Mutating a minibinder against a bacterial Mth938-like domain-containing protein

The target was a bacterial Mth938-like domain-containing protein. Its binding site consisted mostly of loops carrying aromatic and polar side chains, with basic residues on adjoining strands.

Target sequence: MITGYRFGKIVIDGKPFTHDLILIGNEIKPDWWRTESHRLDIEDIRSVIEEAHPTILVLGAGKFGMMKVPEETKNWLTAQGVQLIVETTGKAVKIYNRLSETQNIVGAFHISC

Starting minibinder, 66 residues: SVIVAGYEFYRRRYPEYTEIRIRNLETGYRIRVDLFKKYYDEMLRDLVEFLREQGYPEEIIELVKQ

The two are predicted to dock like this:
């Protein structure tokens, strides 16, 4: 359960994290690194999608929503059977909490710009 | 890049955003932030607040503001 979020800091079950991260069910994958800070490439998520096989990926695109998802990444996710939800990270955390109660989903969170 | 107060600081300006990278030379901890022109003042304010909260030296904070 994501219990707090602000620029540069996300709190999960009372534990603070200051790097981008990925959530798979109850598992936290800290220190999520992308080749480009404000873009989601296939290689940034391939291993997570192949490990978890989620029906939904919730993407927090940064506090100001500036992170972009290229068309080829969107097409790849569709081919994997994954619905992509992209929001500002503040909104994405709320959506993730709601959906994770009843569904097996992945959350990928960019927590700064 | 430059080395200041135990940190490696890097900045590069692009038309749409300014790239800032900060590395703690003792721990290896990295900060990677892109300050977009569209939200520059708000993003900079948030970044400065975060750096102060995390205990970064004022020399680094002043570099970020330049």
């Amino acid at each position: 359960m994501i219990t707090g979020y602000r620029f540069g800091k996300i709190v999960i079950d009372g534990k603070p994290f200051t790097h981008d991260l990925i959530l798979i069910g109850n598992e936290i994958k800290p220190d999520w690194w992308r080749t480009e800070s404000h873009r989601l490439d296939i290689e940034d998520i391939r291993s997570v999608i192949e490990e978890a096989h989620p029906t939904i990926l919730v993407l927090g695109a940064g506090k100001f929503g500036m992170m972009k998802v290229p068309e080829e990444t969107k097409n790849w996710l569709t081919a994997q059977g994954v619905q992509l939800i992209v929001e500002t990270t503040g909104k994405a955390v709320k959506i993730y909490n709601r959906l994770s109660e009843t569904q097996n989903i992945v959350g990928a969170f960019h927590i700064s710009c | 890049s430059v080395i200041v107060a135990g940190y490696e600081f890097y900045r590069r300006r692009y038309p749409e955003y300014t790239e800032i990278r900060i590395r703690n030379l003792e721990t290896g901890y990295r900060i990677r932030v892109d300050l977009f022109k569209k939200y520059y003042d708000e993003m900079l304010r948030d970044l400065v607040e975060f750096l102060r909260e995390q205990g970064y030296p004022e020399e680094i904070i002043e570099l970020v503001k330049q």

All structures and binding effects here came from computation, not experiment.

The binder initially met the target mainly through strand 4, helix 1 and the loop between them. Each candidate was made from, and compared with, the working design, meaning the best one so far. Mutations always refer to the binder.

1. From what the model said, E53D likely had no effect on binding. Binder E53, on helix 1, formed a salt bridge with target R6, and the shorter aspartate preserved it, suggesting that either acid could reach. The mutation was not kept.

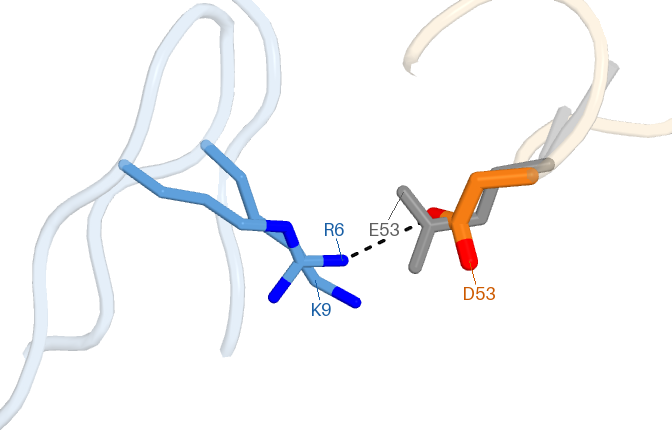
E53D near target R6 and K9, with the old side chain in gray, the new one in orange and target residues in blue. In every panel, a dashed line is a polar contact in that particular model; some don't hold up in repeat predictions, and the text doesn't count them.

2. The Y29V+D46E variant's predicted affinity seemed about the same as the working design's. On strand 4, binder Y29 had hydrogen-bonded to target T18 and H19 and rested against H19, which valine only grazed. On helix 1, binder D46 had packed against target F7 and formed a salt bridge with K63, whereas glutamate lay against F7, K63 and F64 without that bridge. The lost polar contacts may have been dispensable, or offset by the new packing. Neither mutation was retained.

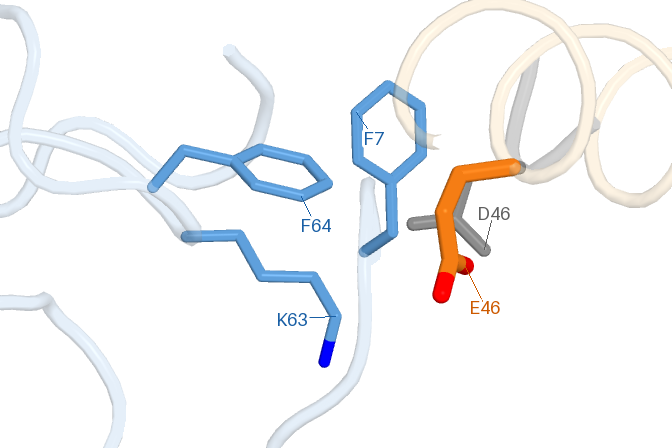
D46E with target F7, K63 and F64.

3. Given Y29F+D46R, the model expected greatly diminished binding, and the pair was dropped. Phenylalanine still leaned on target H19 but lacked the tyrosine's hydrogen bonds. Arginine packed against target F7 and F64 while bringing a positive charge close to K63. Repulsion was a plausible cause, since candidate 2 had tolerated losing those hydrogen bonds, although neither mutation was tested alone.

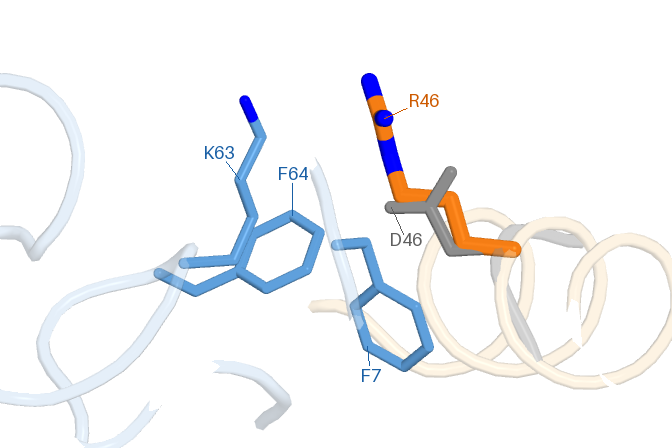
D46R with target F7, K63 and F64.

4. According to the model, E49D+K65Q likely left binding unchanged. These positions, on helix 1 and helix 2 respectively, had no lasting contact with the target before or after. The working design stayed as it was.

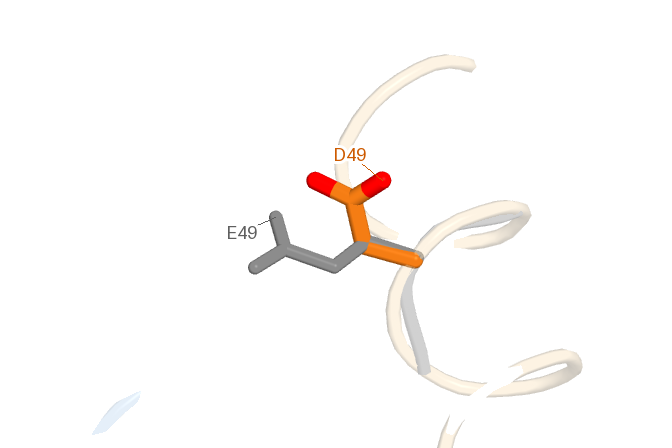
E49D, with no target residue close enough to draw.

5. The F36H+M43W variant's computed affinity appeared far lower than the working design's. Binder F36, on strand 4, had sat against target H38 and M66, and binder M43, on helix 1, against target F64 and C113. The variant could not be placed reliably on the target, so its contacts were unknown. A more polar histidine or a bulky tryptophan could have disrupted this largely hydrophobic patch. Both were discarded.

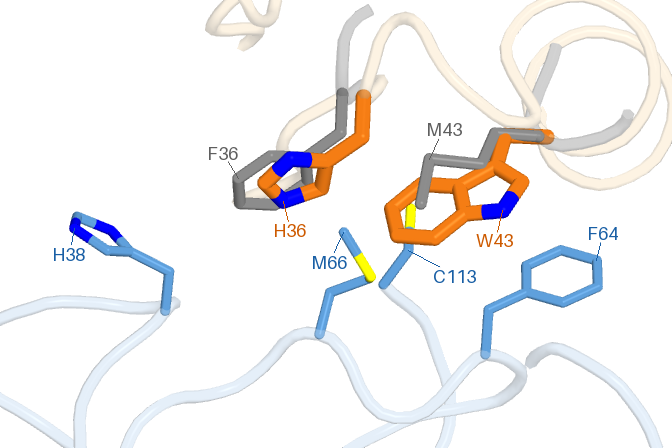
F36H+M43W with target H38, F64, M66 and C113.

6. With E26R+D41P, the model expected much weaker binding, and the pair was rejected. Neither binder E26, in a loop, nor D41, on helix 1, had touched the target consistently, and the variant's binding geometry was uncertain. Contacts therefore offered no explanation. Proline lacks the backbone amide hydrogen and might have distorted the helix, but the charge reversal could also have contributed.

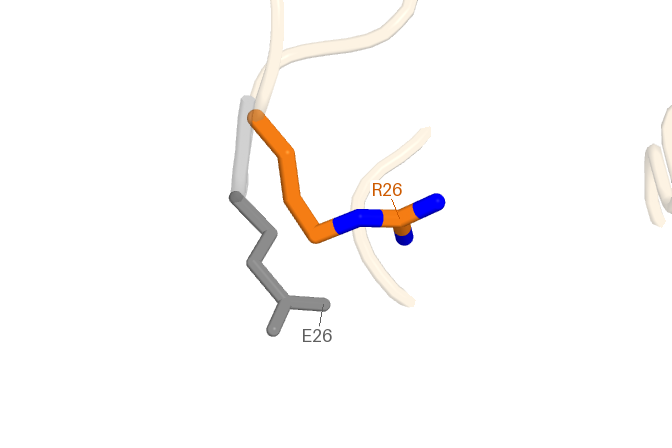
E26R laid onto the earlier design's pose, with no target residue close enough to draw.

7. Going by the model, Y29M likely made no difference to binding. Methionine gave up the hydrogen bonds to target T18 and H19 and only brushed H19. Because this mutation came alone, it suggested more directly that the tyrosine's contacts brought little net benefit. It was not carried forward.

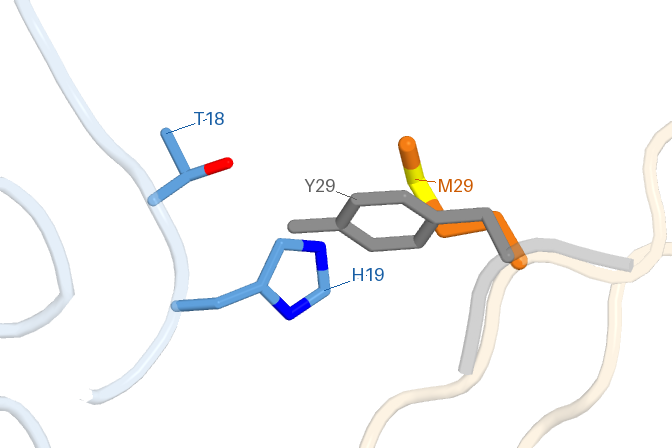
Y29M with target T18 and H19.

8. The V2I+Y29D variant's predicted affinity seemed higher than the working design's. Binder position 2, on strand 1, made no stable target contact with either side chain. Aspartate at 29 retained a hydrogen bond to target H19 but lost the ring packing and the bonds to T18. A compact carboxylate may have suited the histidine, or isoleucine may have helped the binder's fold, and the pair could not separate these possibilities. This became the working design.

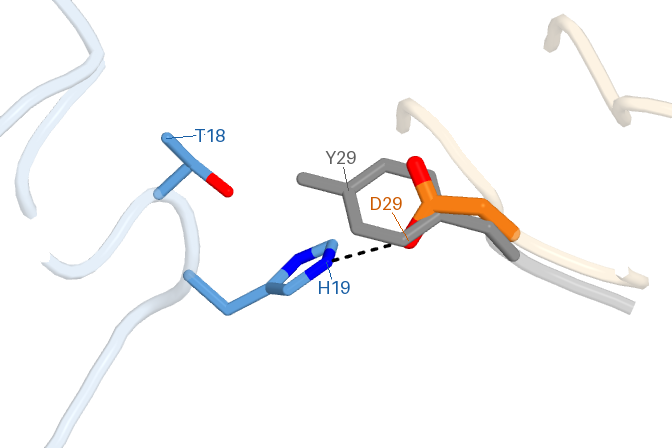
Y29D with target T18 and H19.

9. Given R32F+L35I, both on strand 4, the model expected diminished binding. Binder R32 had lain against target W33 and S37 and hydrogen-bonded to the backbone of target R34, despite their like charges. Phenylalanine kept only the W33 contact. Isoleucine lost the leucine's faint touch on target C113, while binder D34 gained a hydrogen bond to target S37. Losing arginine's backbone bond could explain the decline, though L35I could not be excluded. Neither was kept.

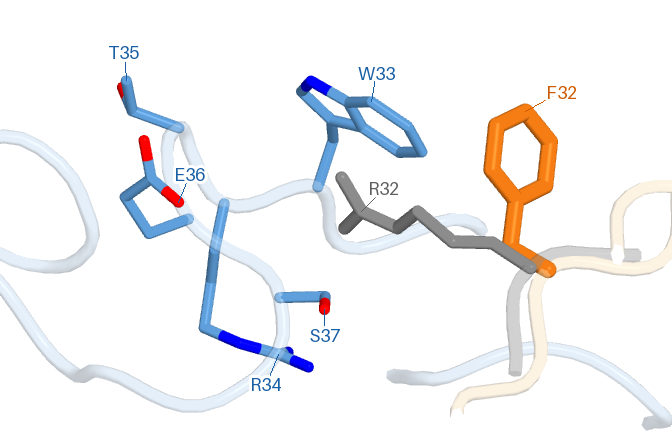
R32F with target W33, R34, T35, E36 and S37.

10. From what the model said, E42F+L47F likely did not alter binding. Both helix 1 positions kept their partners, 42 against target F64 and 47 against target F7, while binder D46 stopped packing against target K63. Adding aromatic rings opposite the target's own brought no apparent net gain, and the working design stood.

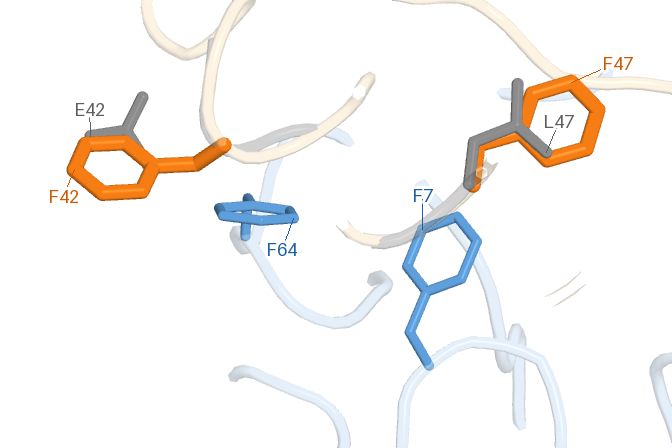
E42F+L47F with target F7 and F64.

11. E53D, tried again in the V2I+Y29D background, seemed to match the working design in predicted affinity. This time aspartate formed salt bridges with target K9 as well as R6. Exposed ion pairs compete with water and often add little, which may have applied here. E53 stayed.

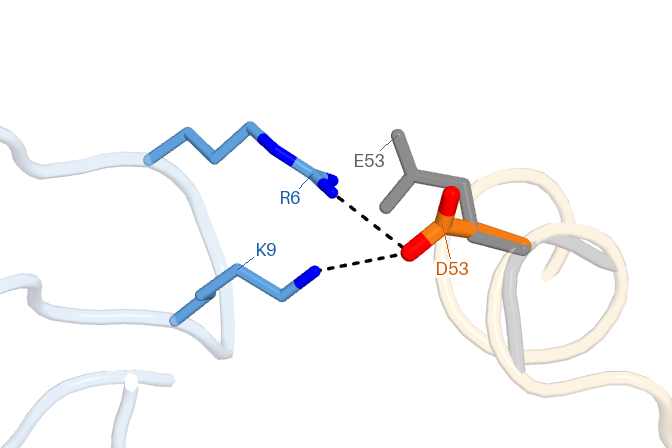
E53D with target R6 and K9.

12. Given E42K, the model expected unaltered binding. Lysine rested on target F64, as glutamate and phenylalanine had. This helix 1 contact probably relied on side-chain carbons, which all of them supplied, more than on charge. The mutation was set aside.

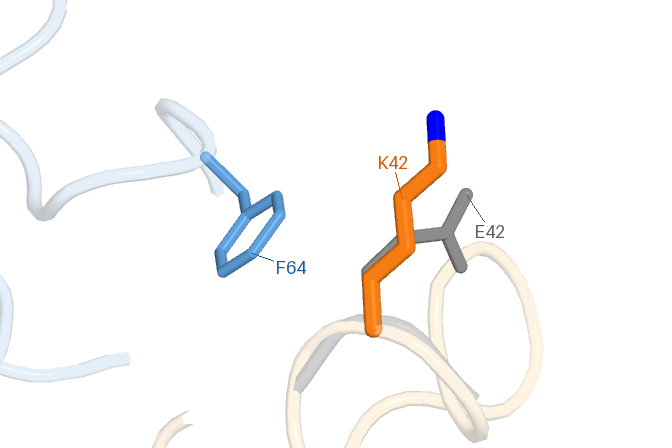
E42K with target F64.

13. By the model's account, D29H+M43V likely had no effect on binding. Histidine hydrogen-bonded to target T18 and H19 and packed against H19, much as the original tyrosine had. Valine kept methionine's contacts with target F64 and C113 and added F7. Elsewhere, binder R21 and D34 gained hydrogen bonds to target S37, binder V33 shifted from target C113 to F7, and binder F50 lost contact with F7. The gains and losses may have balanced, and the pair was not adopted.

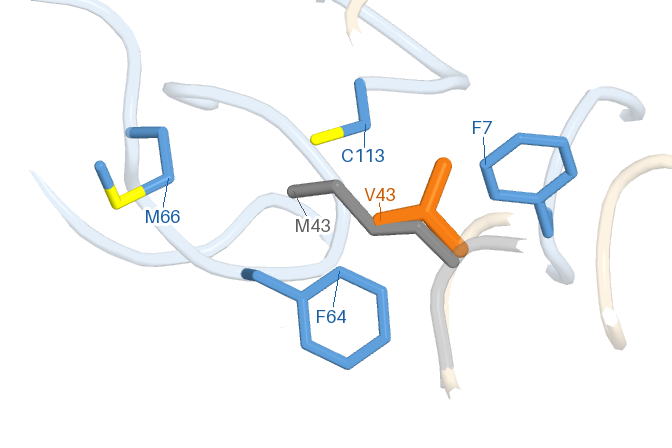
M43V with target F7, F64, M66 and C113.

14. The M43R+L47Y variant's modelled affinity appeared far below the working design's. Arginine still touched target F64 but lost C113. Tyrosine kept the contact with target F7, reached S112 and C113, and hydrogen-bonded to the C113 backbone. Binder D34, F36 and E42 gained interactions with target S37, C113 and K63 respectively, while binder D29, V33 and Y39 lost theirs with target H19, C113 and M66. Placing a charge and a hydroxyl in the hydrophobic patch may have cost more than the new contacts repaid. Both mutations were dropped.

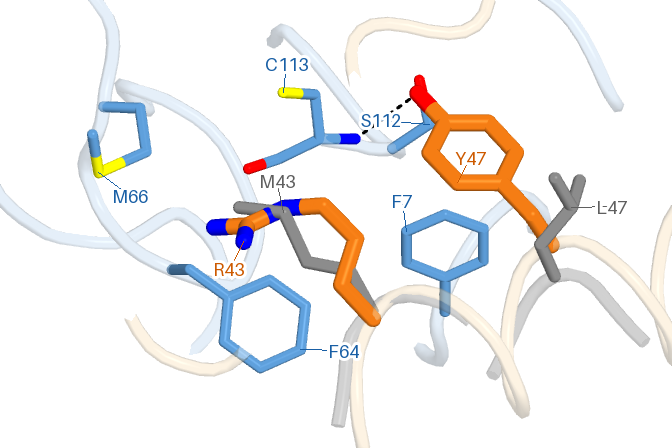
M43R+L47Y with target F7, F64, M66, S112 and C113.

15. With K38Y, the model expected binding to stay about the same. Neither residue at this loop position engaged the target steadily. A backbone-to-backbone hydrogen bond appeared between binder D34 and target C113 without evident benefit, and K38 remained.

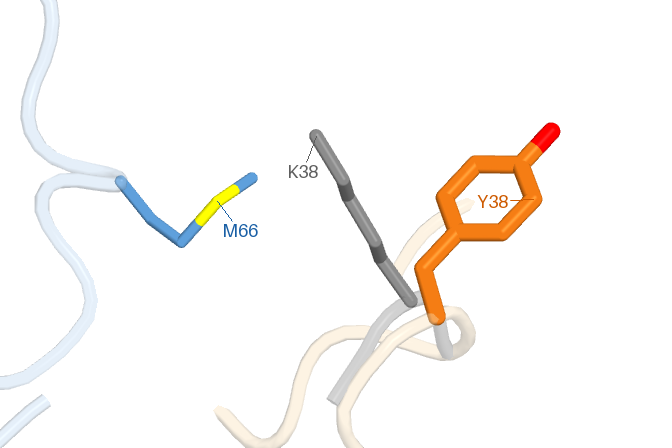
K38Y with target M66.

16. From what the model said, E19Q likely enhanced binding. Neither glutamate nor glutamine at this strand 3 position made a persistent target contact, so the contacts did not explain the gain. Removing the charge might have influenced the binder's fold or its longer-range electrostatics. The mutation was kept.

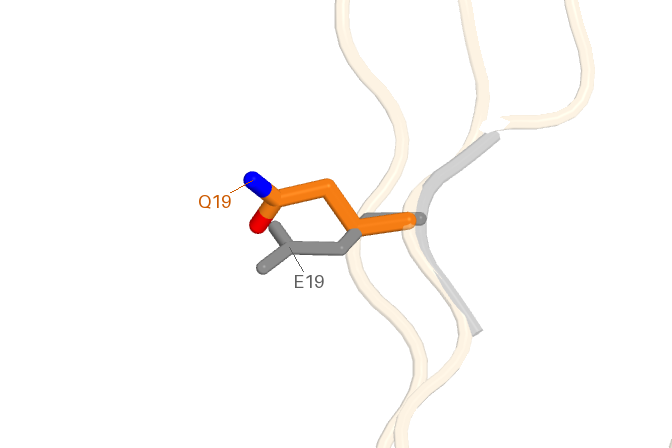
E19Q, with no target residue close enough to draw.

The best design overall was V2I+E19Q+Y29D. It was predicted to bind far better than the start, with a confidently modelled interface. Most original contacts persisted, although binder R30 now lay against target W33 and binder V33 no longer packed against target C113.

Final sequence: SIIVAGYEFYRRRYPEYTQIRIRNLETGDRIRVDLFKKYYDEMLRDLVEFLREQGYPEEIIELVKQ

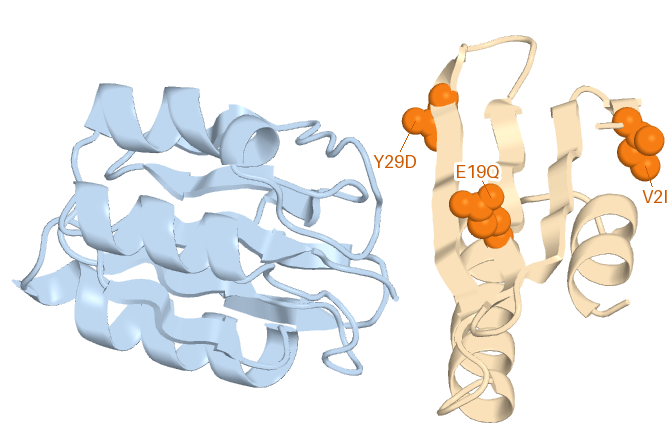
The final complex, with the target in pale blue, the binder in pale orange and the side chains changed by V2I+E19Q+Y29D as orange spheres.

The predictions favored a hydrophobic center, with binder F36, Y39, M43, L47 and F50 covering target F7, F64, M66 and C113. That meant aromatic rings at 36, 39 and 50, although the last two were never varied, a modest nonpolar side chain at 43, and leucine or phenylalanine at 47. Around this center, they favored binder R32 against target W33 and the R34 backbone, and acids at binder 46 and 53 facing target K63 and R6. Binder Y17 and D34, also never varied, held target H38. Binder position 42 accepted either charge or a ring, and 29 was permissive, with aspartate preferred in combination with V2I. Away from the contacts, glutamine was favored over glutamate at 19.

The predictions argued against bulky or polar substitutions in the hydrophobic center, a positive charge beside target K63, replacing binder R32 with a ring, and proline in helix 1. Each of these cautions was inferred from paired mutations, so the individual causes remained uncertain.